# Side-chain substitutions in a minibinder for a DUF86 domain-containing protein

The target is a bacterial DUF86 domain-containing protein.

Target sequence: MRKRRENMNKKEILQRRFDKLERHYIALKEYKELIDDLLKESNIYEQFIFNTLKVEKRAILDAYLKRFASVQDFLGAKIFSSLLEIAGINTNKMSEVLSHIEKENIIDSLENWIELREVRNELEHDYPEELQEALEDLKYCIEHFEQLESYYLNSLNFFKKYSS

Starting binder sequence: MRSRRLSRSAIRFVRRAASYYRFGRSLRNLDDDDGDWNDDDDWSSEDYAFDLFDFFVERHGITDPDEIERLRRALQRLIRRQ

Here is the predicted structure of the unmutated complex.
Amino acid sequence: MRKRRENMNKKEILQRRFDKLERHYIALKEYKELIDDLLKESNIYEQFIFNTLKVEKRAILDAYLKRFASVQDFLGAKIFSSLLEIAGINTNKMSEVLSHIEKENIIDSLENWIELREVRNELEHDYPEELQEALEDLKYCIEHFEQLESYYLNSLNFFKKYSS
Amino acid sequence: MRSRRLSRSAIRFVRRAASYYRFGRSLRNLDDDDGDWNDDDDWSSEDYAFDLFDFFVERHGITDPDEIERLRRALQRLIRRQ
Repeated sequence: MRKRRENMNKKEILQRRFDKLERHYIALKEYKELIDDLLKESNIYEQFIFNTLKVEKRAILDAYLKRFASVQDFLGAKIFSSLLEIAGINTNKMSEVLSHIEKENIIDSLENWIELREVRNELEHDYPEELQEALEDLKYCIEHFEQLESYYLNSLNFFKKYSS
Repeated sequence: MRSRRLSRSAIRFVRRAASYYRFGRSLRNLDDDDGDWNDDDDWSSEDYAFDLFDFFVERHGITDPDEIERLRRALQRLIRRQ
């Protein structure tokens, strides 16, 4: 009885976390669609074209990167360990969390998961010294939308197994 | 040319572990007011980076202590730049 009450409370909390995550994901997807429209008109990763982008289009790119980071970090910080806990899998370290998440096929590999974070770190905090390097990182993040989307959807599908 | 062959996996390994340094910082910035779920930890940003470092050492089968120490120092240098 006690474990049953605790799991019910944790499932409700995890549902609230997924509700917050969904808002980030929807915004990310909307920005991705706007960026796809930009890409139909021009190669925005080319330095000359990028330098001539109007401020509103640059704002879309910035918003996309912020939401990309929010989705990934929320998954890694609040979702993955919680999913394992509901499934009765004990972990003591983040590396163990990510390893189990990989085994459950929620992420395709720990290496690919980390690579997304590595590129973001270079773009957000290492202050790329050349515009070309920053544009390559931007291109990587935009082109890997579907990969991050799959991590989100796999997490949600895993949760549904335990909430229905 | 010479550097292309040497330590390509080691460079990727160290950068991957270093990316987890900023994960610890991002945890403090996440908005999470669901108060009933206590998942507190007191891990520093370095703790996350070195946890991943140790995991990748094992996962990639790196057993040479001198190589491990060189990689460890490279990670410390990247973290200090953060």

Every structure and every shift in binding described here is a computed prediction that no experiment has confirmed.

## Phenylalanine in place of Leu27, tyrosine in place of Phe55

Which way do these two substitutions move affinity from the baseline, the best design so far? Downward, by prediction. In the binder's first helix, Phe27 reaches only the target's Ala77, as leucine does, so its extra bulk finds no new partner. In the third helix, Tyr55 keeps the target's Ser95 and Leu110 but loses Ser99. Either substitution could be responsible, and the starting design remains the baseline.

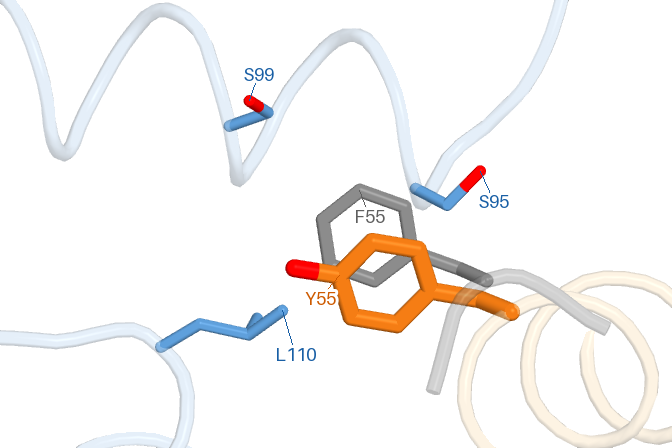
Tyrosine in place of Phe55 near Ser95, Ser99 and Leu110, with the old side chain gray, the new one orange and target residues blue. These views use one predicted model apiece and draw its polar contacts as dashes; the text follows the consensus of the predictions, so the two can differ.

## Phenylalanine in place of Tyr20

Is this candidate an improvement or a regression? Neither; it is predicted to perform on par. Without its hydroxyl, this first-helix ring still lies against the target's Met94, Leu98 and Ile114, though it loses Arg117 and a few contacts lapse elsewhere. The hydroxyl appears dispensable. The baseline keeps tyrosine.

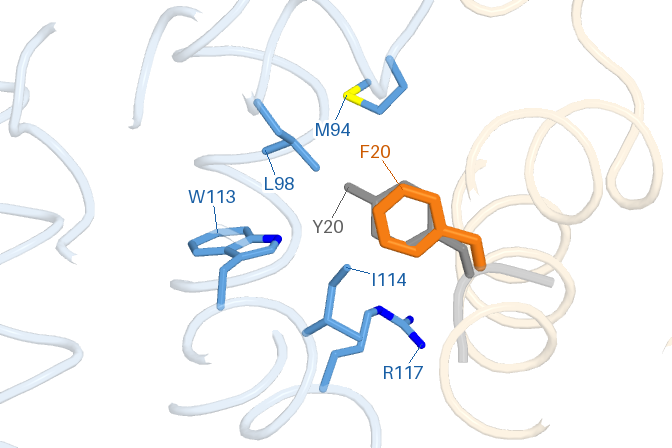
Phenylalanine in place of Tyr20, with the target's Met94, Leu98, Ile114 and Arg117.

## Glycine in place of Asp34, lysine in place of Tyr48

Imagine a binder differing from the baseline only in these two ways. How would its affinity compare? It is expected to be lower. The binder's loop residue Asp34 touches the target's Ile13 and forms a salt bridge with Arg17, while Tyr48, in the third helix, rests on the target's Met94. Glycine cannot make that bridge, and lysine puts a charge where a ring was. The candidate has no reliable pose, so these explanations are only inferences. Neither substitution is kept.

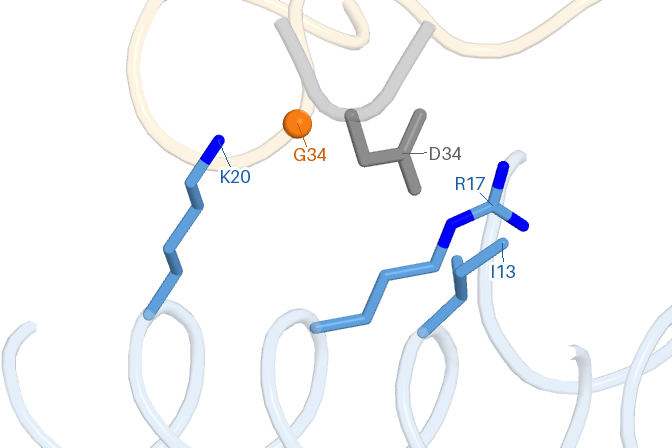
Glycine in place of Asp34, laid onto the earlier design's pose near the target's Ile13, Arg17 and Lys20.

## Phenylalanine in place of Arg59

How would binding shift with this substitution? It would probably weaken sharply. From the binder's third helix, Arg59 forms salt bridges with the target's Glu102 and Glu111. A neutral ring can pair with neither carboxylate. Although the candidate cannot be placed with confidence, so large a drop from one substitution suggests that this positive charge is an anchor. Arginine stays.

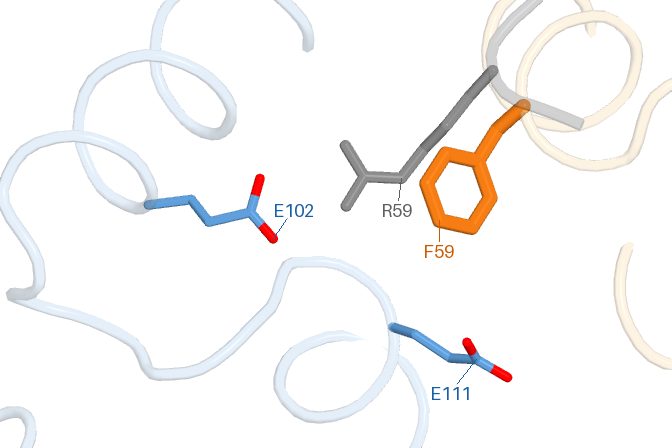
Phenylalanine in place of Arg59, with the target's Glu102 and Glu111.

## Lysine in place of Arg15

Does this candidate gain or lose affinity? Neither; predicted affinity is conserved. Arg15, in the first helix, lies against the target's Glu118 and pairs with Glu122, whereas lysine only grazes both. Perhaps a positive charge near these acids is enough, or perhaps the bridge contributes little. The baseline is unchanged.

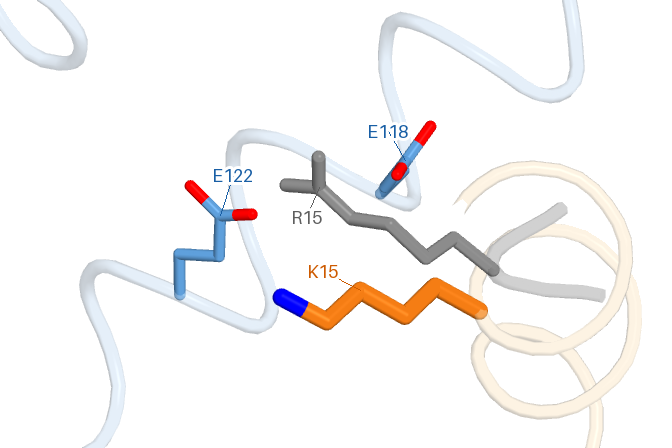
Lysine in place of Arg15, with the target's Glu118 and Glu122.

## Glutamate in place of Asp32, isoleucine in place of Asp51

Would dropping this candidate mean missing a better binder? No; its predicted binding is far weaker, and it is discarded. The binder's loop residue Asp32 bridges to the target's Arg17 and Lys78. Asp51, in the third helix, hydrogen-bonds to the backbone of the target's Met94 and Ser95 and to the serine's side chain. Glutamate preserves the charge with a longer reach, while isoleucine's side chain cannot hydrogen-bond at all. That makes isoleucine the likelier culprit, but the substitutions come together and yield no dependable pose.

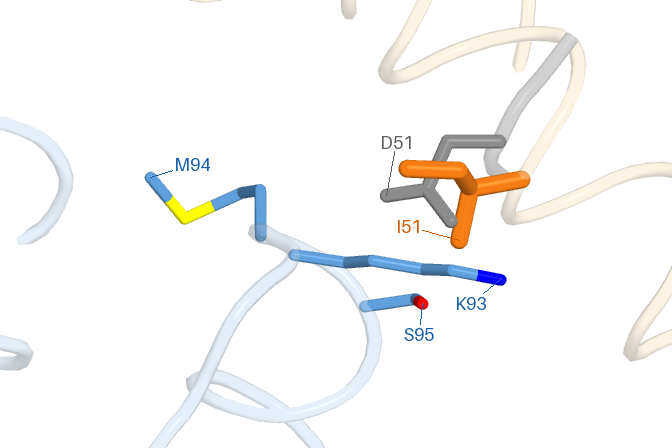
Isoleucine in place of Asp51, laid onto the earlier design's pose near the target's Lys93, Met94 and Ser95.

## Threonine in place of Asp31

In which direction does this substitution push affinity? Downward; it likely drops. The binder's Asp31 only brushes the target's Lys20 and Phe74, and threonine only brushes Lys78. Its neighbors suffer, however: Leu30 and Asp32 lose contacts with the target's Lys78, including a salt bridge, and Asp34 leaves the target's Ile13. Asp31 may shape this loop or add useful charge near a basic patch, and it is retained.

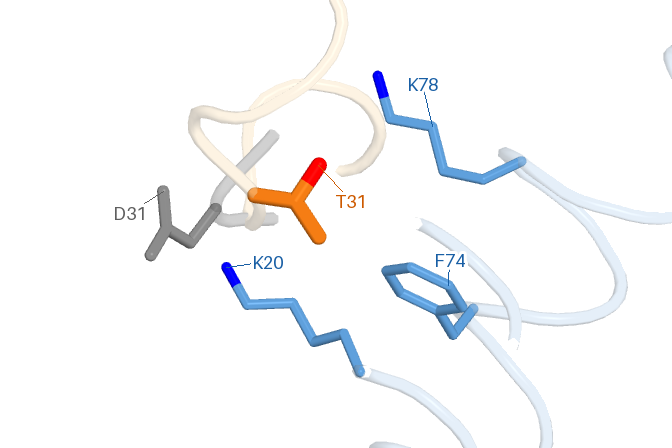
Threonine in place of Asp31, with the target's Lys20, Phe74 and Lys78.

## Lysine in place of Arg16, glutamate in place of Phe23

Do these first-helix substitutions make an improvement or a regression? A predicted regression. In the baseline, Arg16 leans on the target's Ile114, and Phe23 covers the target's Gly76, Ala77, Met94 and Arg117. Lysine is a mild change, whereas glutamate brings a charge to a largely nonpolar patch, where shedding water is costly. This is plausible but unproven, since the pose is uncertain and neither substitution is isolated. Both are set aside.

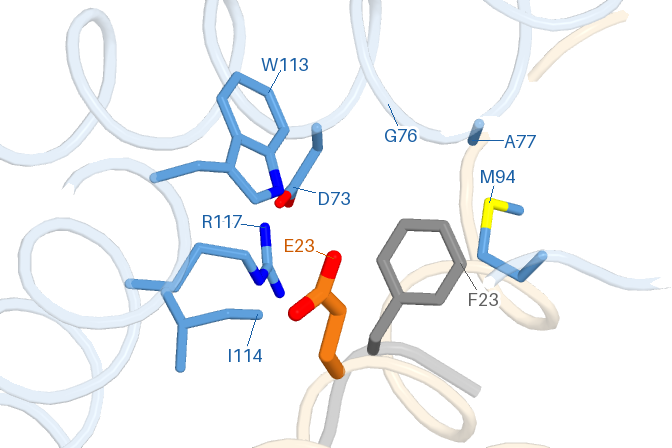
Glutamate in place of Phe23, with target residues including Gly76, Ala77, Met94 and Arg117.

## Isoleucine in place of Tyr20, glycine in place of Asp31

Suppose only these two residues differ from the baseline. How does affinity compare? It is computed to be lower, with no trustworthy pose. Short, branched isoleucine may cover the target's Met94, Leu98 and Ile114 poorly, and glycine removes a charge and loosens the binder's loop. Replacing Asp31 is already unfavorable with threonine, so isoleucine need not be at fault. The baseline stands.

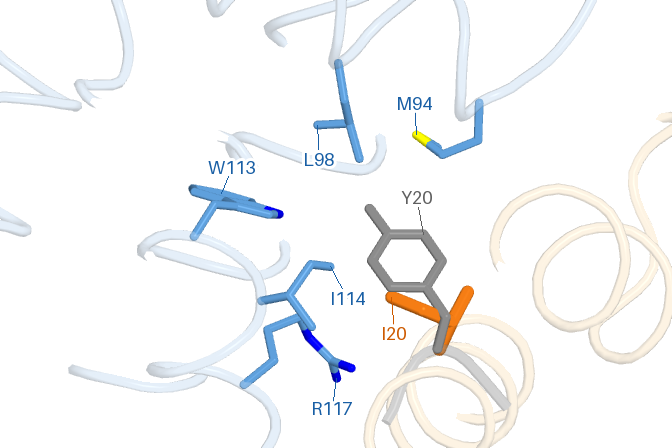
Isoleucine in place of Tyr20, with the target's Met94, Leu98, Ile114 and Arg117.

## Valine in place of Ser19, methionine in place of Tyr20

What happens to binding if the first helix takes on this pair? It probably strengthens. Ser19 hydrogen-bonds through backbone atoms with the target's Arg117 and Asn121. Valine gives up those bonds, stays against Arg117 and Glu118, and adds Ile114. Met20 keeps only Ile114 of tyrosine's partners, and the binder's Phe23 loses the target's Arg117. Better nonpolar packing around Ile114 may outweigh these losses, though neither substitution can claim the credit alone. This candidate becomes the baseline.

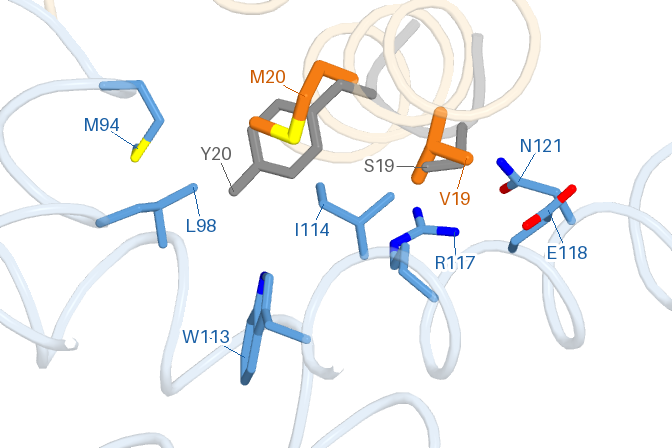
Valine in place of Ser19 and methionine in place of Tyr20, with target residues including Ile114, Arg117, Glu118 and Asn121.

## Leucine in place of Ala18

Is affinity gained or lost here? It is gained, according to the prediction. Neither residue at this first-helix position makes lasting contact with the target, so the contacts do not explain the result. Leucine might steady the binder's own fold. It is carried forward.

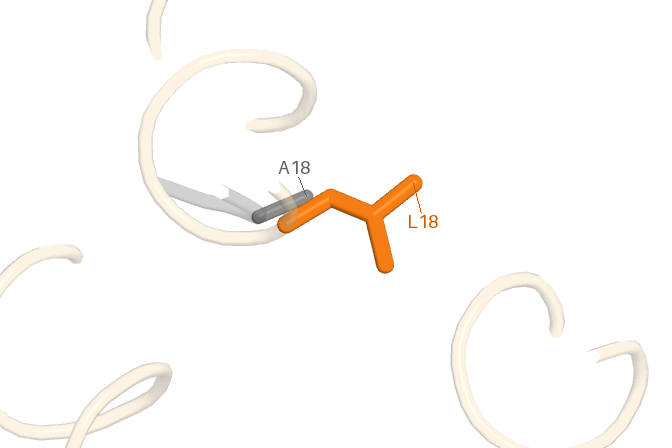
Leucine in place of Ala18, with no target residue close enough to be drawn.

## Valine in place of Leu27

If this candidate were left out, would a better binder be missed? Yes; it is predicted to bind better and becomes the baseline. Valine meets the target's Ala77 just as leucine does. Elsewhere, the binder's Leu52 gains the target's Ser95, while the binder's Arg22 loses its packing against the target's Asn121. A smaller side chain may let the helix seat more comfortably, which fits the earlier decline with phenylalanine here, although that candidate carries a second substitution.

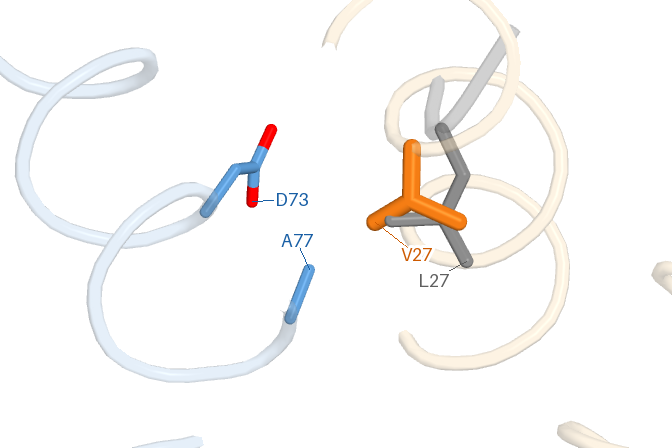
Valine in place of Leu27, with the target's Asp73 and Ala77.

## Phenylalanine in place of Met20

Which direction does affinity take now? Downward, in the model. The ring reaches the target's Met94 and Leu98 but gives up Ile114. The binder's Arg22 moves near the like-charged Arg117 of the target, and the binder's Leu52 loses the target's Ser95. New polar contacts with the target's Glu118 apparently do not compensate. The rigid ring may shift the interface where flexible methionine adapts. Methionine stays.

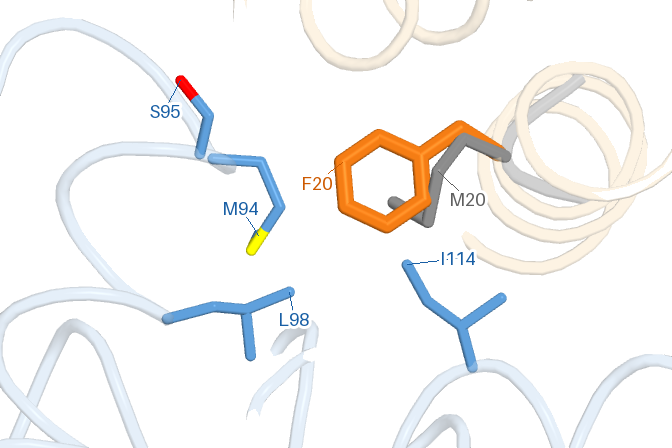
Phenylalanine in place of Met20, with the target's Met94, Ser95, Leu98 and Ile114.

## Leucine in place of Arg16

Is this an improvement on the baseline or a regression? A predicted improvement. Arg16 lies against the target's Glu111 and Ile114 without forming a salt bridge. Leucine keeps both contacts and adds Glu115. The binder's Arg12, Ser26 and Val27 also gain the target's Glu115, Arg117 and Asp73, respectively. Despite the surrounding acids, this position seems to reward nonpolar packing, with Arg12 supplying the charge. Leucine joins the baseline.

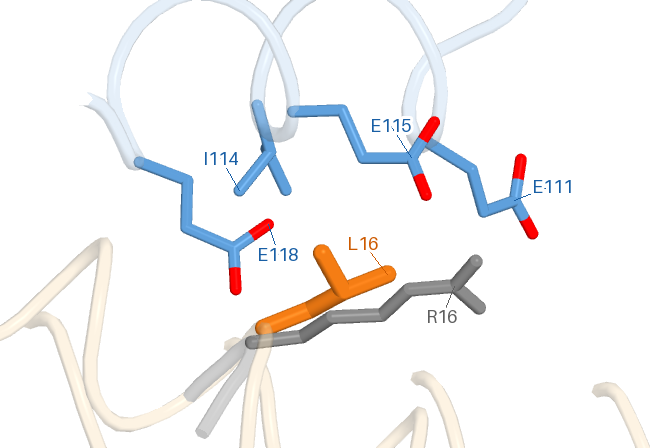
Leucine in place of Arg16, with the target's Glu111, Ile114, Glu115 and Glu118.

## Histidine in place of Leu16, phenylalanine in place of Met20

Picture the baseline with just these two substitutions. Where would its affinity stand? Far lower, by prediction. His16 keeps the target's Ile114 and hydrogen-bonds to Glu118, but leaves Glu111 and Glu115. Phe20 trades the target's Trp113 and Ile114 for Met94 and Leu98, and the binder's Phe23, Val27 and Leu52 each lose a contact. The new hydrogen bond and a salt bridge from the binder's Arg15 seem poor payment for so much packing. Neither substitution is adopted.

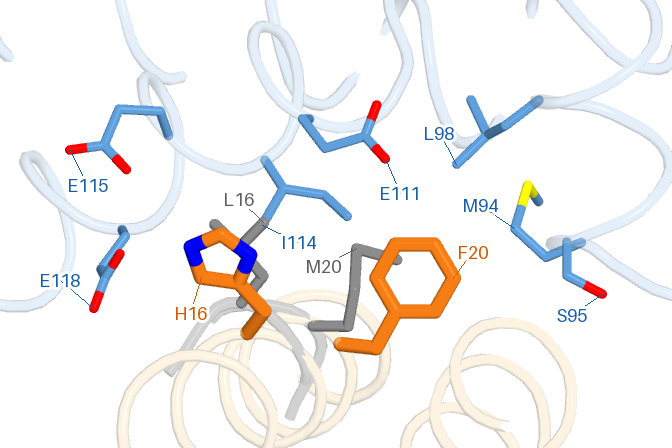
Histidine in place of Leu16 and phenylalanine in place of Met20, with target residues including Met94, Leu98, Ile114 and Glu118.

## Methionine in place of Trp37

How would binding respond to this second-helix substitution? It would probably not shift. Tryptophan touches a broad patch in the starting design, but in the baseline it meets only the target's Ile13 and Arg17. Methionine reaches both, suggesting that the large ring is unnecessary. With no advantage to the change, tryptophan remains.

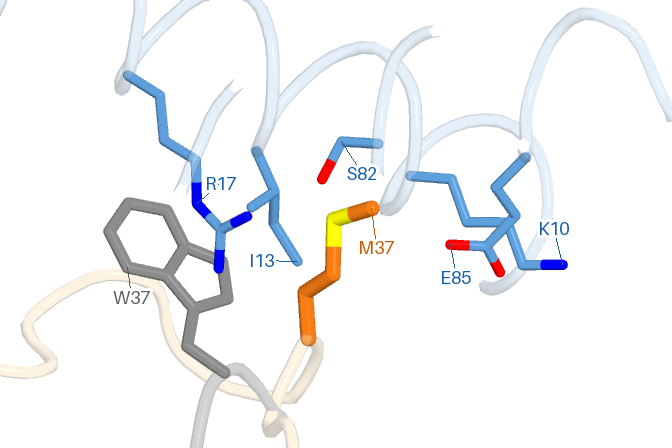
Methionine in place of Trp37, with the old binder laid onto the new pose near the target's Ile13 and Arg17.

## Phenylalanine in place of Met20, alongside Leu16

With leucine at position 16, does this substitution gain or lose affinity? It loses predicted affinity. The ring keeps the target's Trp113 and Ile114 and adds Met94 and Leu98, yet the binder's Ser26, Val27 and Leu52 lose the target's Arg117, Asp73 and Ser95, respectively. The binder's Asp39 also approaches the like-charged Glu85 of the target. A local gain seems to cost the wider fit. The drop is smaller than with His16 present, implying that histidine adds its own penalty. Methionine is kept.

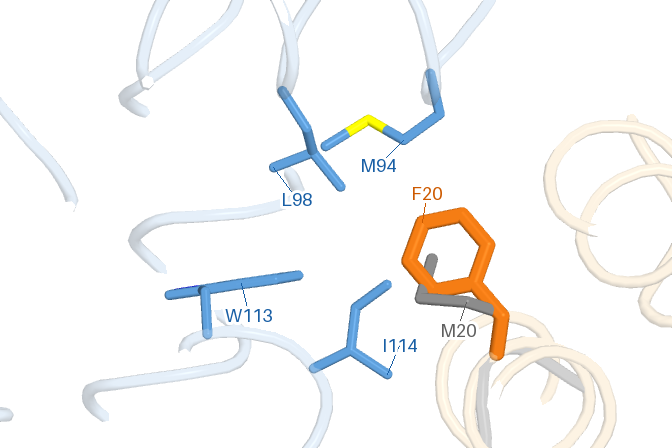
Phenylalanine in place of Met20, with the target's Met94, Leu98, Trp113 and Ile114.

## Valine in place of Leu16, alanine in place of Asp51

Would passing over this candidate forfeit a better binder? No; predicted binding falls steeply, and no reliable pose emerges. Valine may be too short to span the target's Glu111, Ile114 and Glu115, and alanine cannot reproduce aspartate's hydrogen bonds to the target's Met94 and Ser95. Both candidates lacking Asp51 fare very badly, which points to that residue, though each carries another substitution. The baseline holds.

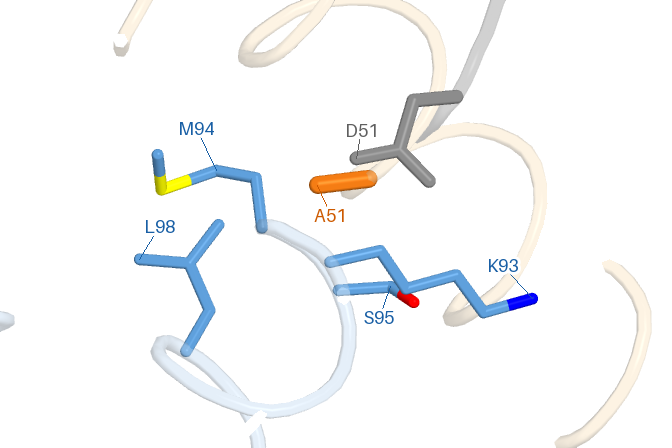
Alanine in place of Asp51, with the target's Lys93, Met94, Ser95 and Leu98.

## What this target wants from a binder

The best design carries leucine in place of Arg16 and Ala18, valine in place of Ser19 and Leu27, and methionine in place of Tyr20. It is predicted to bind far better than the start, with a confidently modelled interface.

Final binder sequence: MRSRRLSRSAIRFVRLALVMYRFGRSVRNLDDDDGDWNDDDDWSSEDYAFDLFDFFVERHGITDPDEIERLRRALQRLIRRQ

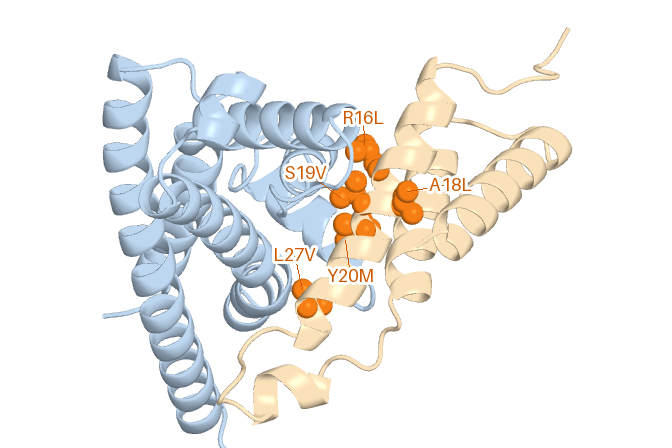
The whole final complex, with the target pale blue, the binder pale orange and the side chains that differ from the start as orange spheres.

The predictions favor a nonpolar face on the binder's first helix: Leu16, Val19 and Met20 around the target's Ile114, and aromatic Phe23 and compact Val27 over its Ala77. Leu18 helps without steady target contact. From the third helix, the binder's Tyr48, Leu52, Phe55 and Phe56 extend the packing across the target's Met94, Ser95, Leu110 and Ile114.

They also favor well-placed charges. The binder's Arg59 pairs with the target's Glu102 and Glu111, and Asp51 accepts hydrogen bonds at the target's Met94 and Ser95. The binder's Arg12 and Arg15 face the target's Glu115, and its acidic loop faces the target's Lys78. Binder positions 15 and 37 tolerate lysine and methionine, respectively.

The predictions argue against removing the binder's Arg59 or Asp31, placing histidine at 16, or putting phenylalanine at 20 once its neighbors have changed. Less certainly, they discourage losing Asp51, a charge at 23 and extra bulk at 27. Throughout, they favor side chains that suit the whole interface over those that merely touch more of it.